The surface this nanobody covers is made of a proline-rich loop and the helices beside it, a mixture of exposed hydrophobic side chains and polar groups. It belongs to a probable Fe(2+)-trafficking protein from a SAR86 cluster bacterium. All structures and effects described here are computed, from predicted complexes assessed at their interface, and none is measured.

The target sequence is: MQIILCKKYQEELPSLDAPPLPGEKGMHIFKNYSKKAWEAWIDLQTMLINENHLDLSDKSNRKWLNKQMGFFLDNKDYQRPSGYIPE

The starting nanobody is: QVQLQESGGGSVQPGGSLTLSCAASGYTIKYMAVGWFRQAPGKENEGVAAISPLGGITTYADSVKGRFTISRDNAKDTVYLRMNSLKPEDTAIYYCASAQLLKGFKGGPDYWGQGTQVTVSS

Structure prediction before any mutation:
């Protein structure tokens, strides 16, 4: 674990211990986003799937969720579940 | 690329127990949803058990509920399937599979292991 400049929060924060996904996507997240940012995304992803009753066998729903991940990490407009308070 | 590796397969008599293990190379599996799937000869692949990222939520097929337990040990970065009260119909190749986006067995996993054989002989 290292301290890195987290692109989401624009502050130095602890990194993940290892890439959280396989491949280049996982390495990009590992190098550029803090553990705090990634864990916040995991929580939001769970809320989005549950609140929208997403059928993840549908490729369009998976593409939509991946787009929300990018928006979330880049602090752009993403879909927010009821009662979700961004940090 | 993605390397998931199952272990713990083998032969056992009806009523016996086995525990399967699943580990990843090159990334942490902690933030992935993980499922166990099985394929018996001549049958389609079926979901057996799944566990959410970080381990909070588990899902089981009706055919194994009460007999199988999925768990994860995040310190060892490993997911387990404990199989008790095994029956001949549990005979199959068991696959560990992971996905960023998996709820229960739906959505289909993104990454698959090589498989490990489980045989329950009568």

Numbering runs sequentially along each chain, without an antibody scheme. Every substitution is in the binder, and each step is compared with the reference, the best design up to that point.

We begin in CDR3 with L101I and G108D. L101 rests on the target's Q45, while G108 grazes its R62. Predicted binding is essentially unchanged, and neither is kept. I101 moves onto the target's I49 and L56, and D108 forms a salt bridge with R62, but these contacts bring no net gain.

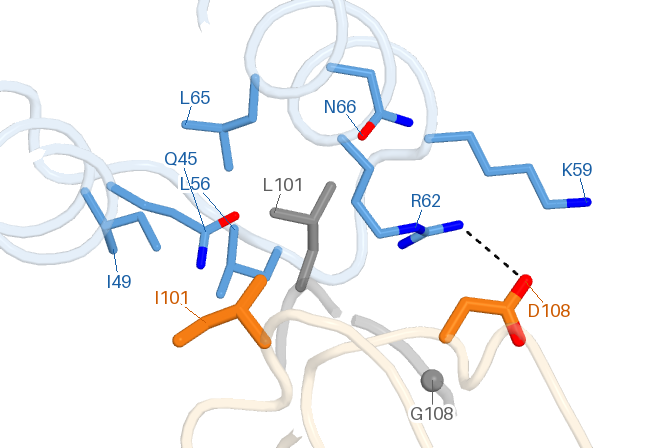
L101I and G108D near target Q45, I49, L56 and R62, with old side chains gray, new ones orange and target residues blue. In every panel, a dashed line is a polar contact in that particular model; the description keeps to bonds found in a majority of the models.

M32W replaces a CDR1 methionine that lies against L21 and P22 of the target's proline-rich loop. Predicted binding is reduced, and the complex cannot be modelled with confidence. A rigid indole may be too bulky where a flexible methionine fits.

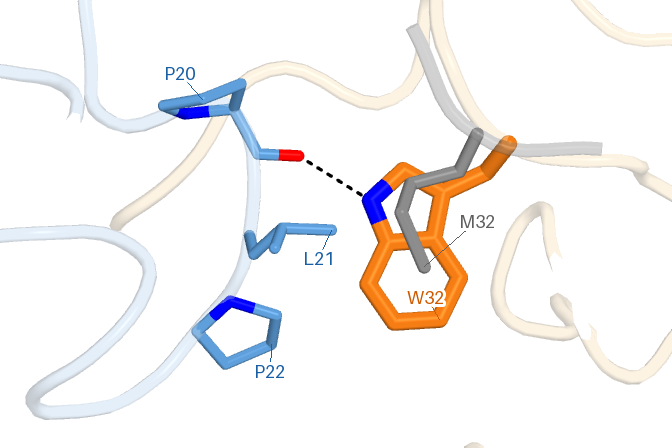
M32W beside target P20, L21 and P22.

Next come Y31E and Q100F. Y31, in CDR1, nestles among the target's L16, P20, W38, E39 and I42 and hydrogen-bonds to E39. Q100, in CDR3, touches the target's L21 and hydrogen-bonds to K25 and, through a backbone contact, Q45. The predicted effect is strongly negative, with no reliable pose. Glutamate would bring a charge into a largely hydrophobic pocket beside another acid, and a phenyl ring cannot replace glutamine's polar contacts.

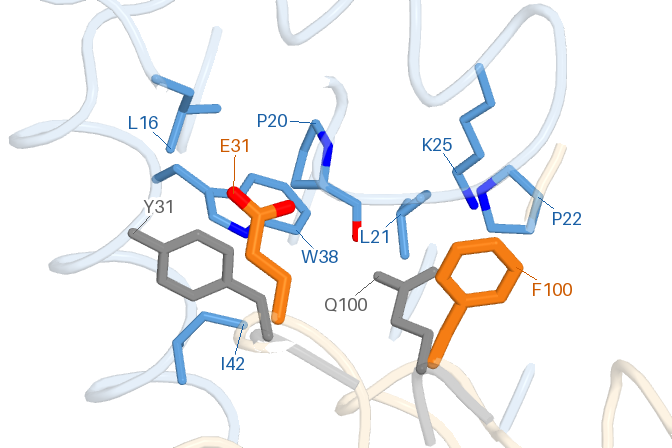
Y31E and Q100F, laid onto the earlier pose, with target L16, P20, L21, K25, W38 and I42.

Y31F removes only the hydroxyl from that tyrosine, while G107K lengthens a CDR3 glycine that skims the target's L56, S57 and R62. The pair is predicted to weaken binding greatly, and the docking becomes uncertain. Losing the bond to E39 could be responsible, as could placing lysine near an arginine.

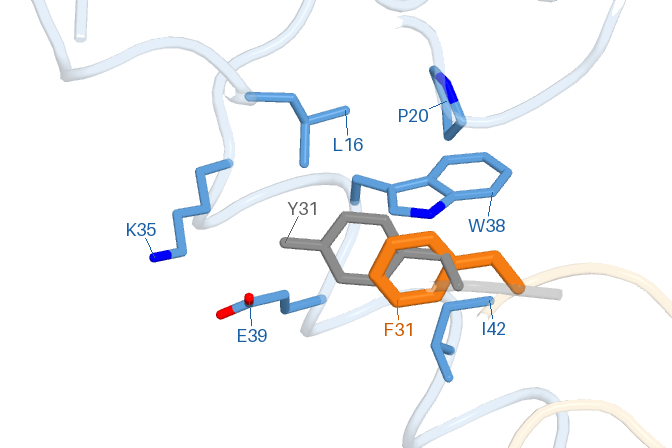
Y31F among target L16, P20, W38, E39 and I42.

Y31H tries a smaller ring in the same pocket, together with Y111D, at a CDR3 tyrosine that leans on the target's P22. Predicted binding is sharply reduced, and no convincing complex emerges. Histidine probably fills the pocket less well, and aspartate offers proline no ring to lie against.

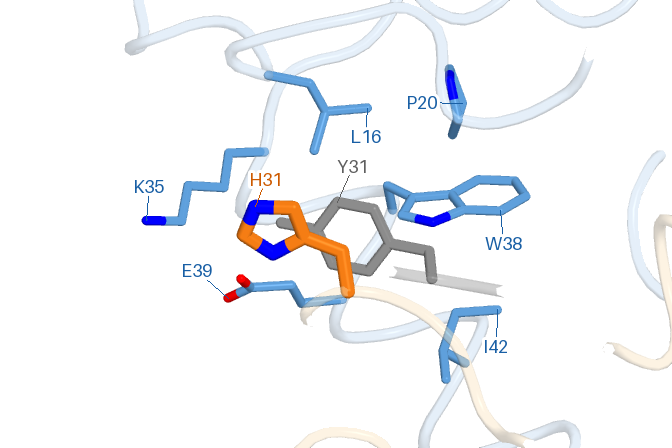
Y31H with target L16, P20, W38, E39 and I42.

M32L revisits the methionine on the target's L21 and P22, paired with L102F at a CDR3 position that has no persistent contact. Predicted binding is improved, and both enter the reference. The pose shifts: L32 only brushes L21, F102 still has no regular partner, and the binder's Q100 leaves L21 and gains a hydrogen bond to the target's N66. The benefit may come from this reseating, which cannot be assigned to either substitution.

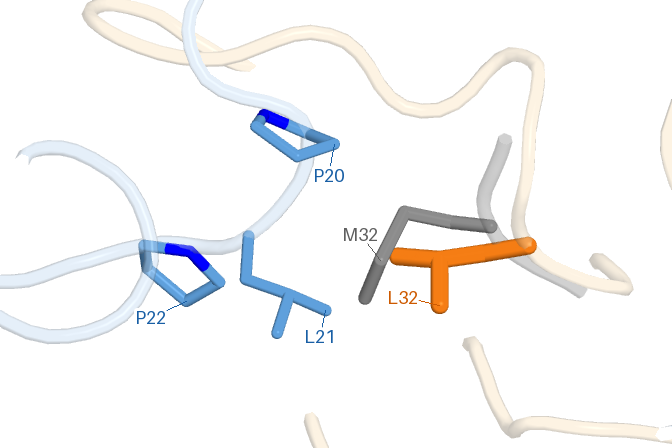
M32L next to target P20, L21 and P22.

G108F, on its own, puts a ring on a glycine that now lightly touches the target's L56, S57 and R62. The predicted effect is large and negative, and the binder's placement is unresolved. In this version of CDR3, the ring may crowd the interface or disturb a conformation that glycine allows.

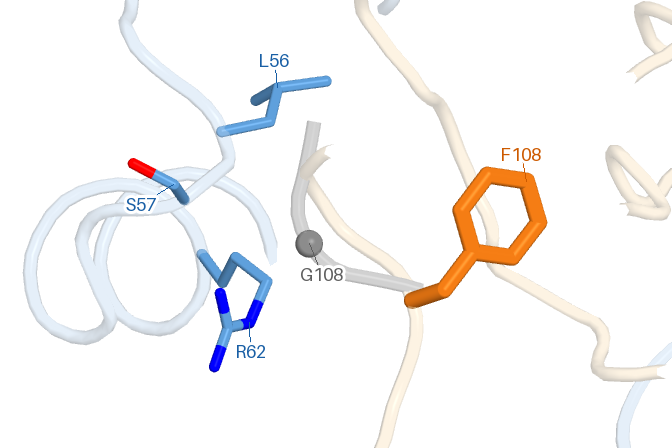
G108F facing target L56, S57 and R62.

G108V tests the same glycine alongside T28R. T28, in CDR1, sits on the target's A18 and makes a main-chain hydrogen bond with P19. Predicted binding drops steeply, without a dependable pose. Arginine may be too long for this close approach, or valine may constrain CDR3.

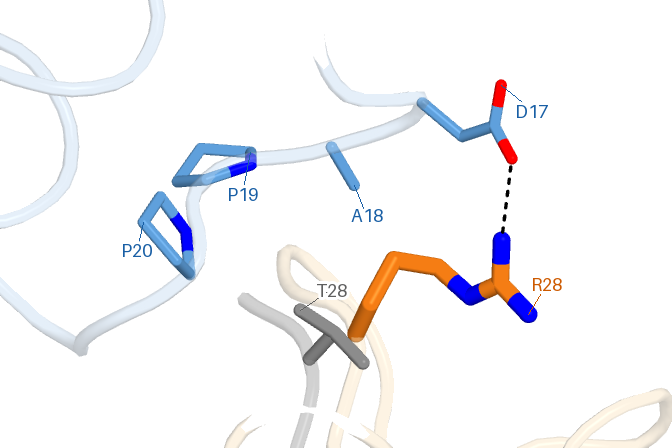
T28R against target D17, A18, P19 and P20.

G26L and T28I add hydrophobic bulk to CDR1, where G26 just reaches the target's P19 and T28 contacts A18 and P19. This is predicted to weaken binding severely, and again no pose is trustworthy. Larger side chains could hold the two backbones too far apart to hydrogen-bond.

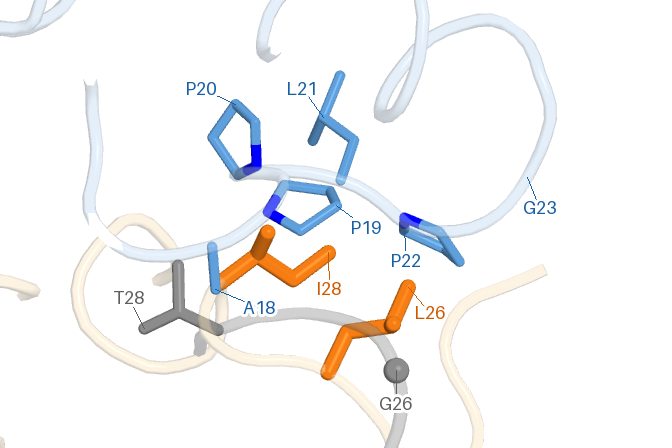
G26L and T28I, laid onto the earlier pose, along target A18 to G23.

The following step combines Y27R with D110N. Y27, in CDR1, covers the target's P19, L21 and P22, and D110, in CDR3, forms a salt bridge with its R62. Predicted binding is much reduced, with no well-defined complex. Arginine seems a poor match for the nonpolar loop, and asparagine gives up the charge pairing.

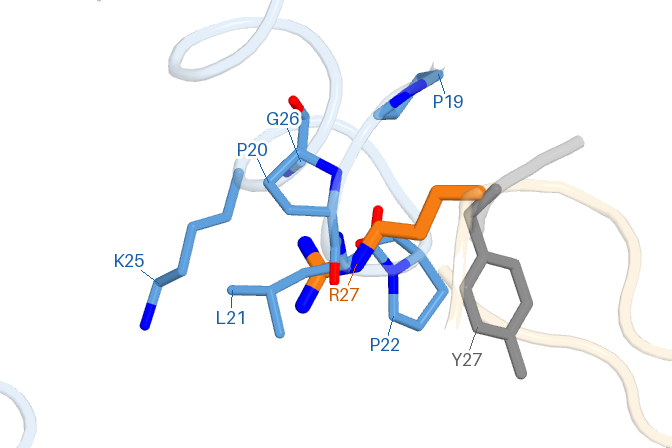
Y27R, laid onto the earlier pose, over target P19, L21 and P22.

Y27F keeps a ring on that loop, while L32F enlarges the leucine at the edge of the target's L21. The predicted effect is heavily negative, and the pose is lost. Given the tryptophan result, bulk at binder position 32 is the likelier cause, though the pair does not prove it.

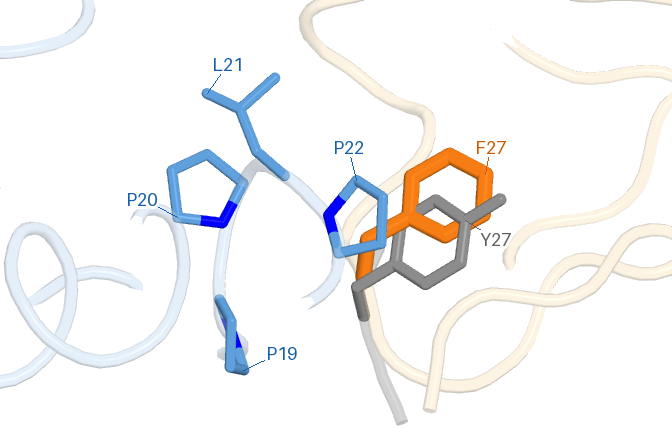
Y27F beside target P19, P20, L21 and P22.

Now L101F is combined with G108F. In the reference, L101 rests on the target's I49, and G108 still grazes L56, S57 and R62. Predicted binding is greatly improved, and both are carried forward. F101 spreads across the target's Q45, I49, L56, R62, L65 and N66, while F108 makes no lasting contact. The binder's Q100 regains L21 and Q45 and its K103 reaches I49, although D110 loses R62 and Y111 loses P22. Since G108F alone did badly on the same reference, L101F makes the difference, probably by filling a broad hollow that leucine only partly occupies.

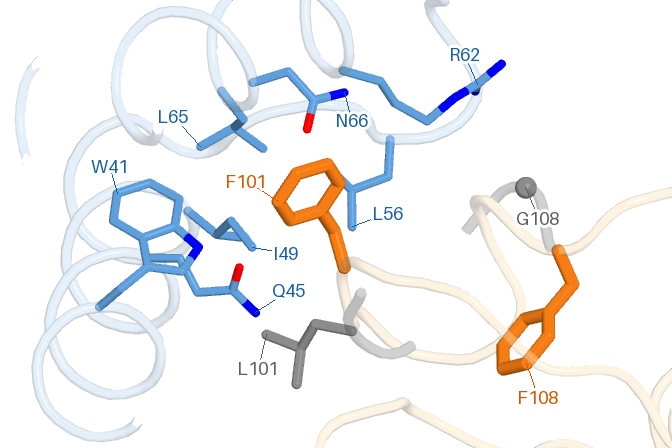
L101F and G108F, with target Q45, I49, L56, R62, L65 and N66.

Y27F, on the target's P19, L21 and P22, returns with K103R, at a CDR3 lysine lying along the target's I49 and L56. Predicted binding is about the same, so the reference stands. F27 keeps all three contacts, suggesting that the ring matters more than its hydroxyl. R103 touches the target's I49 and H53 and hydrogen-bonds to the I49 backbone. That may be offset by two losses, the bond from binder Q100 to target N66 and a salt bridge from binder K106 to target D55.

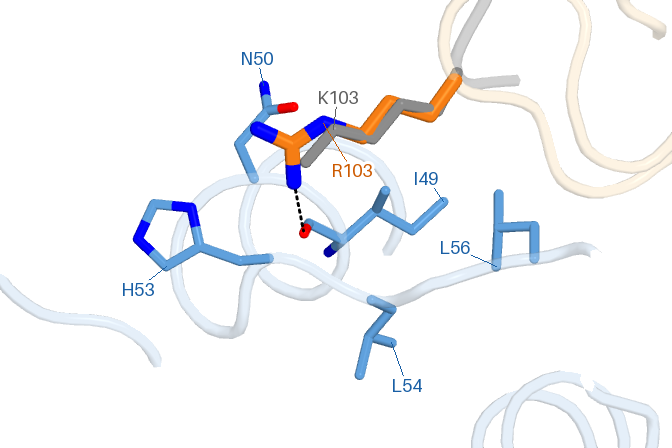
K103R near target I49, H53 and L56.

K103Y alone exchanges that lysine, on the target's I49 and L56, for an aromatic residue. It is predicted to strengthen binding and joins the reference. Y103 lies against the target's L56, S57 and R62 and hydrogen-bonds to R62. This mix of ring packing and polar contact apparently outweighs F101 leaving Q45 and I49, and Q100 losing its bond to Q45.

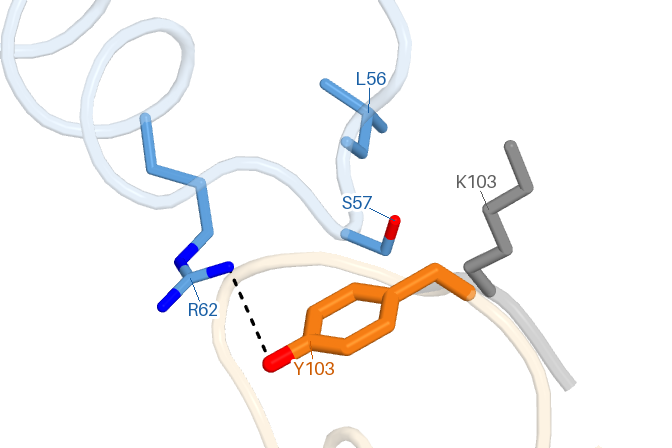
K103Y with target L56, S57 and R62, the old binder laid onto the new pose.

Y31H and L32F are then tried together. Y31 still occupies the pocket by the target's W38 and E39, and L32 lightly touches P20, L21 and P22. Predicted binding falls a long way, and no credible pose remains. Both substitutions have appeared in unfavorable pairs, and the improved CDR3 does not compensate for them.

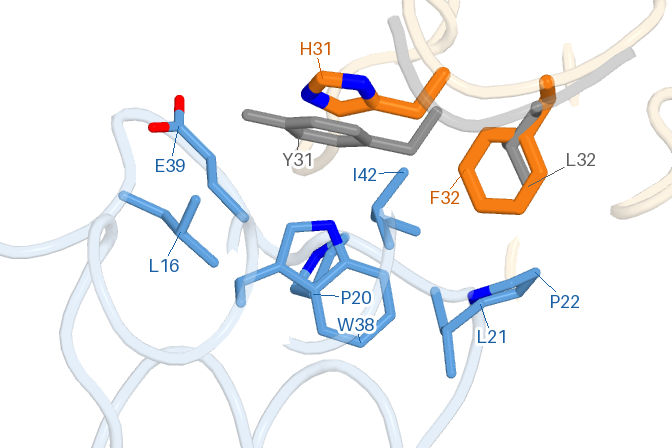
Y31H and L32F among target L16, P20, L21, P22, W38, E39 and I42.

Y103F removes the hydroxyl from the tyrosine bonded to the target's R62, and F108P replaces a ring with no regular target partner. The predicted effect is negative. F103 retains the packing on L56, S57 and R62 but lacks the hydrogen bond, and P108 stays clear of the target. The binder's F101 and Y111 recover Q45 and P22, respectively. The missing bond is a plausible cause, though proline could also reshape CDR3.

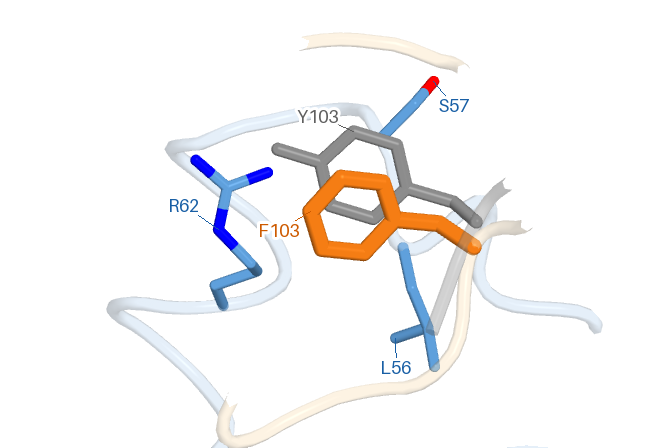
Y103F against target L56, S57 and R62.

L32V and F101L shrink two side chains: L32, at the fringe of the target's P20, L21 and P22, and F101, on its L56, R62, L65 and N66. Predicted binding is greatly reduced. V32 still skims P20 and L21, while L101 touches Q45, R62 and L65 but misses L56 and N66. Binder Q100 gains a hydrogen bond to target K25, and binder K30 no longer sits close to target K35, but neither makes up the loss. The smaller residue at 101 probably underfills the hollow, although valine may contribute.

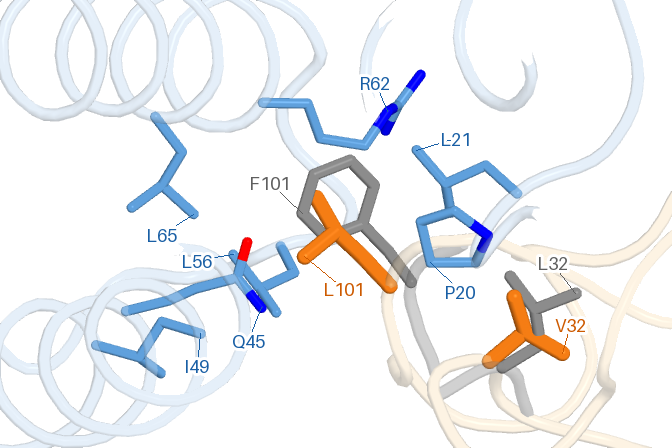
F101L and L32V with target P20, L21, Q45, L56, R62 and L65.

T28S trims the threonine on the target's A18 and P19, and Y103L replaces the tyrosine on its L56, S57 and R62. Together they are predicted to weaken binding. S28 keeps the main-chain bond to P19 but loses A18, L103 keeps L56 and S57 but loses R62, and the binder's F101 slips off N66. Both smaller side chains give up contacts, so the cost may be shared.

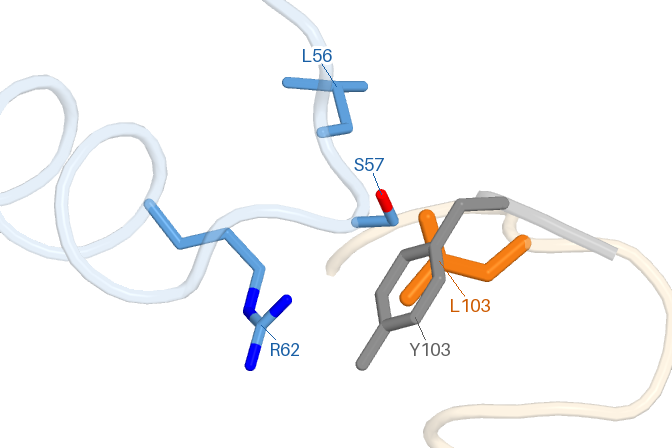
Y103L beside target L56, S57 and R62.

The best design overall is the reference reached with K103Y, carrying M32L, L101F, L102F, K103Y and G108F. Its predicted binding is much stronger than that of the start, and its interface is modelled with confidence.

Its sequence is: QVQLQESGGGSVQPGGSLTLSCAASGYTIKYLAVGWFRQAPGKENEGVAAISPLGGITTYADSVKGRFTISRDNAKDTVYLRMNSLKPEDTAIYYCASAQFFYGFKGFPDYWGQGTQVTVSS

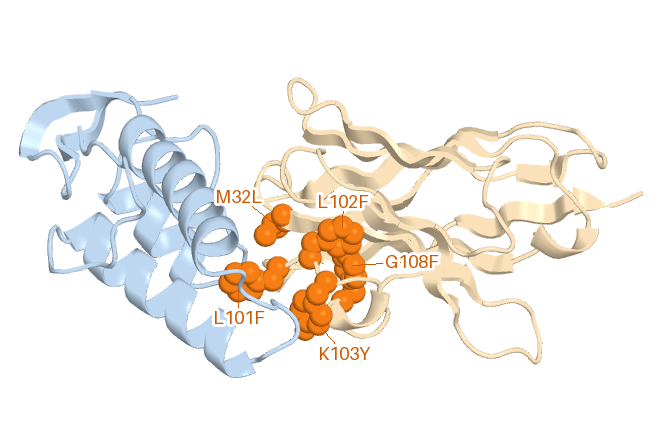
The whole final complex, target pale blue and binder pale orange, with side chains that differ from the start as orange spheres.

The predictions favor a binder that holds two neighboring patches. In CDR1, they favor an aromatic ring at 27 over the target's P19, L21 and P22, threonine at 28 against A18 and the P19 backbone, and tyrosine at 31 in the pocket by W38, bonded to E39. Every variant replacing Y31 did far worse, though each carried a second substitution. Position 32 appears to suit a medium aliphatic side chain such as leucine.

In CDR3, the predictions favor glutamine at 100, touching the target's L21 and bonding to N66, phenylalanine at 101 against L56, R62, L65 and N66, and tyrosine at 103, offering both ring and hydroxyl to R62. The phenylalanines at 102 and 108 have no demonstrated benefit of their own. The models argue against aromatic bulk at 32, larger side chains at 26 and 28, new charges on the nonpolar CDR1 contacts, and shrinking the rings at 101 and 103. Enlarging the glycines at 107 and 108 is risky, with the result at 108 depending on the rest of the loop.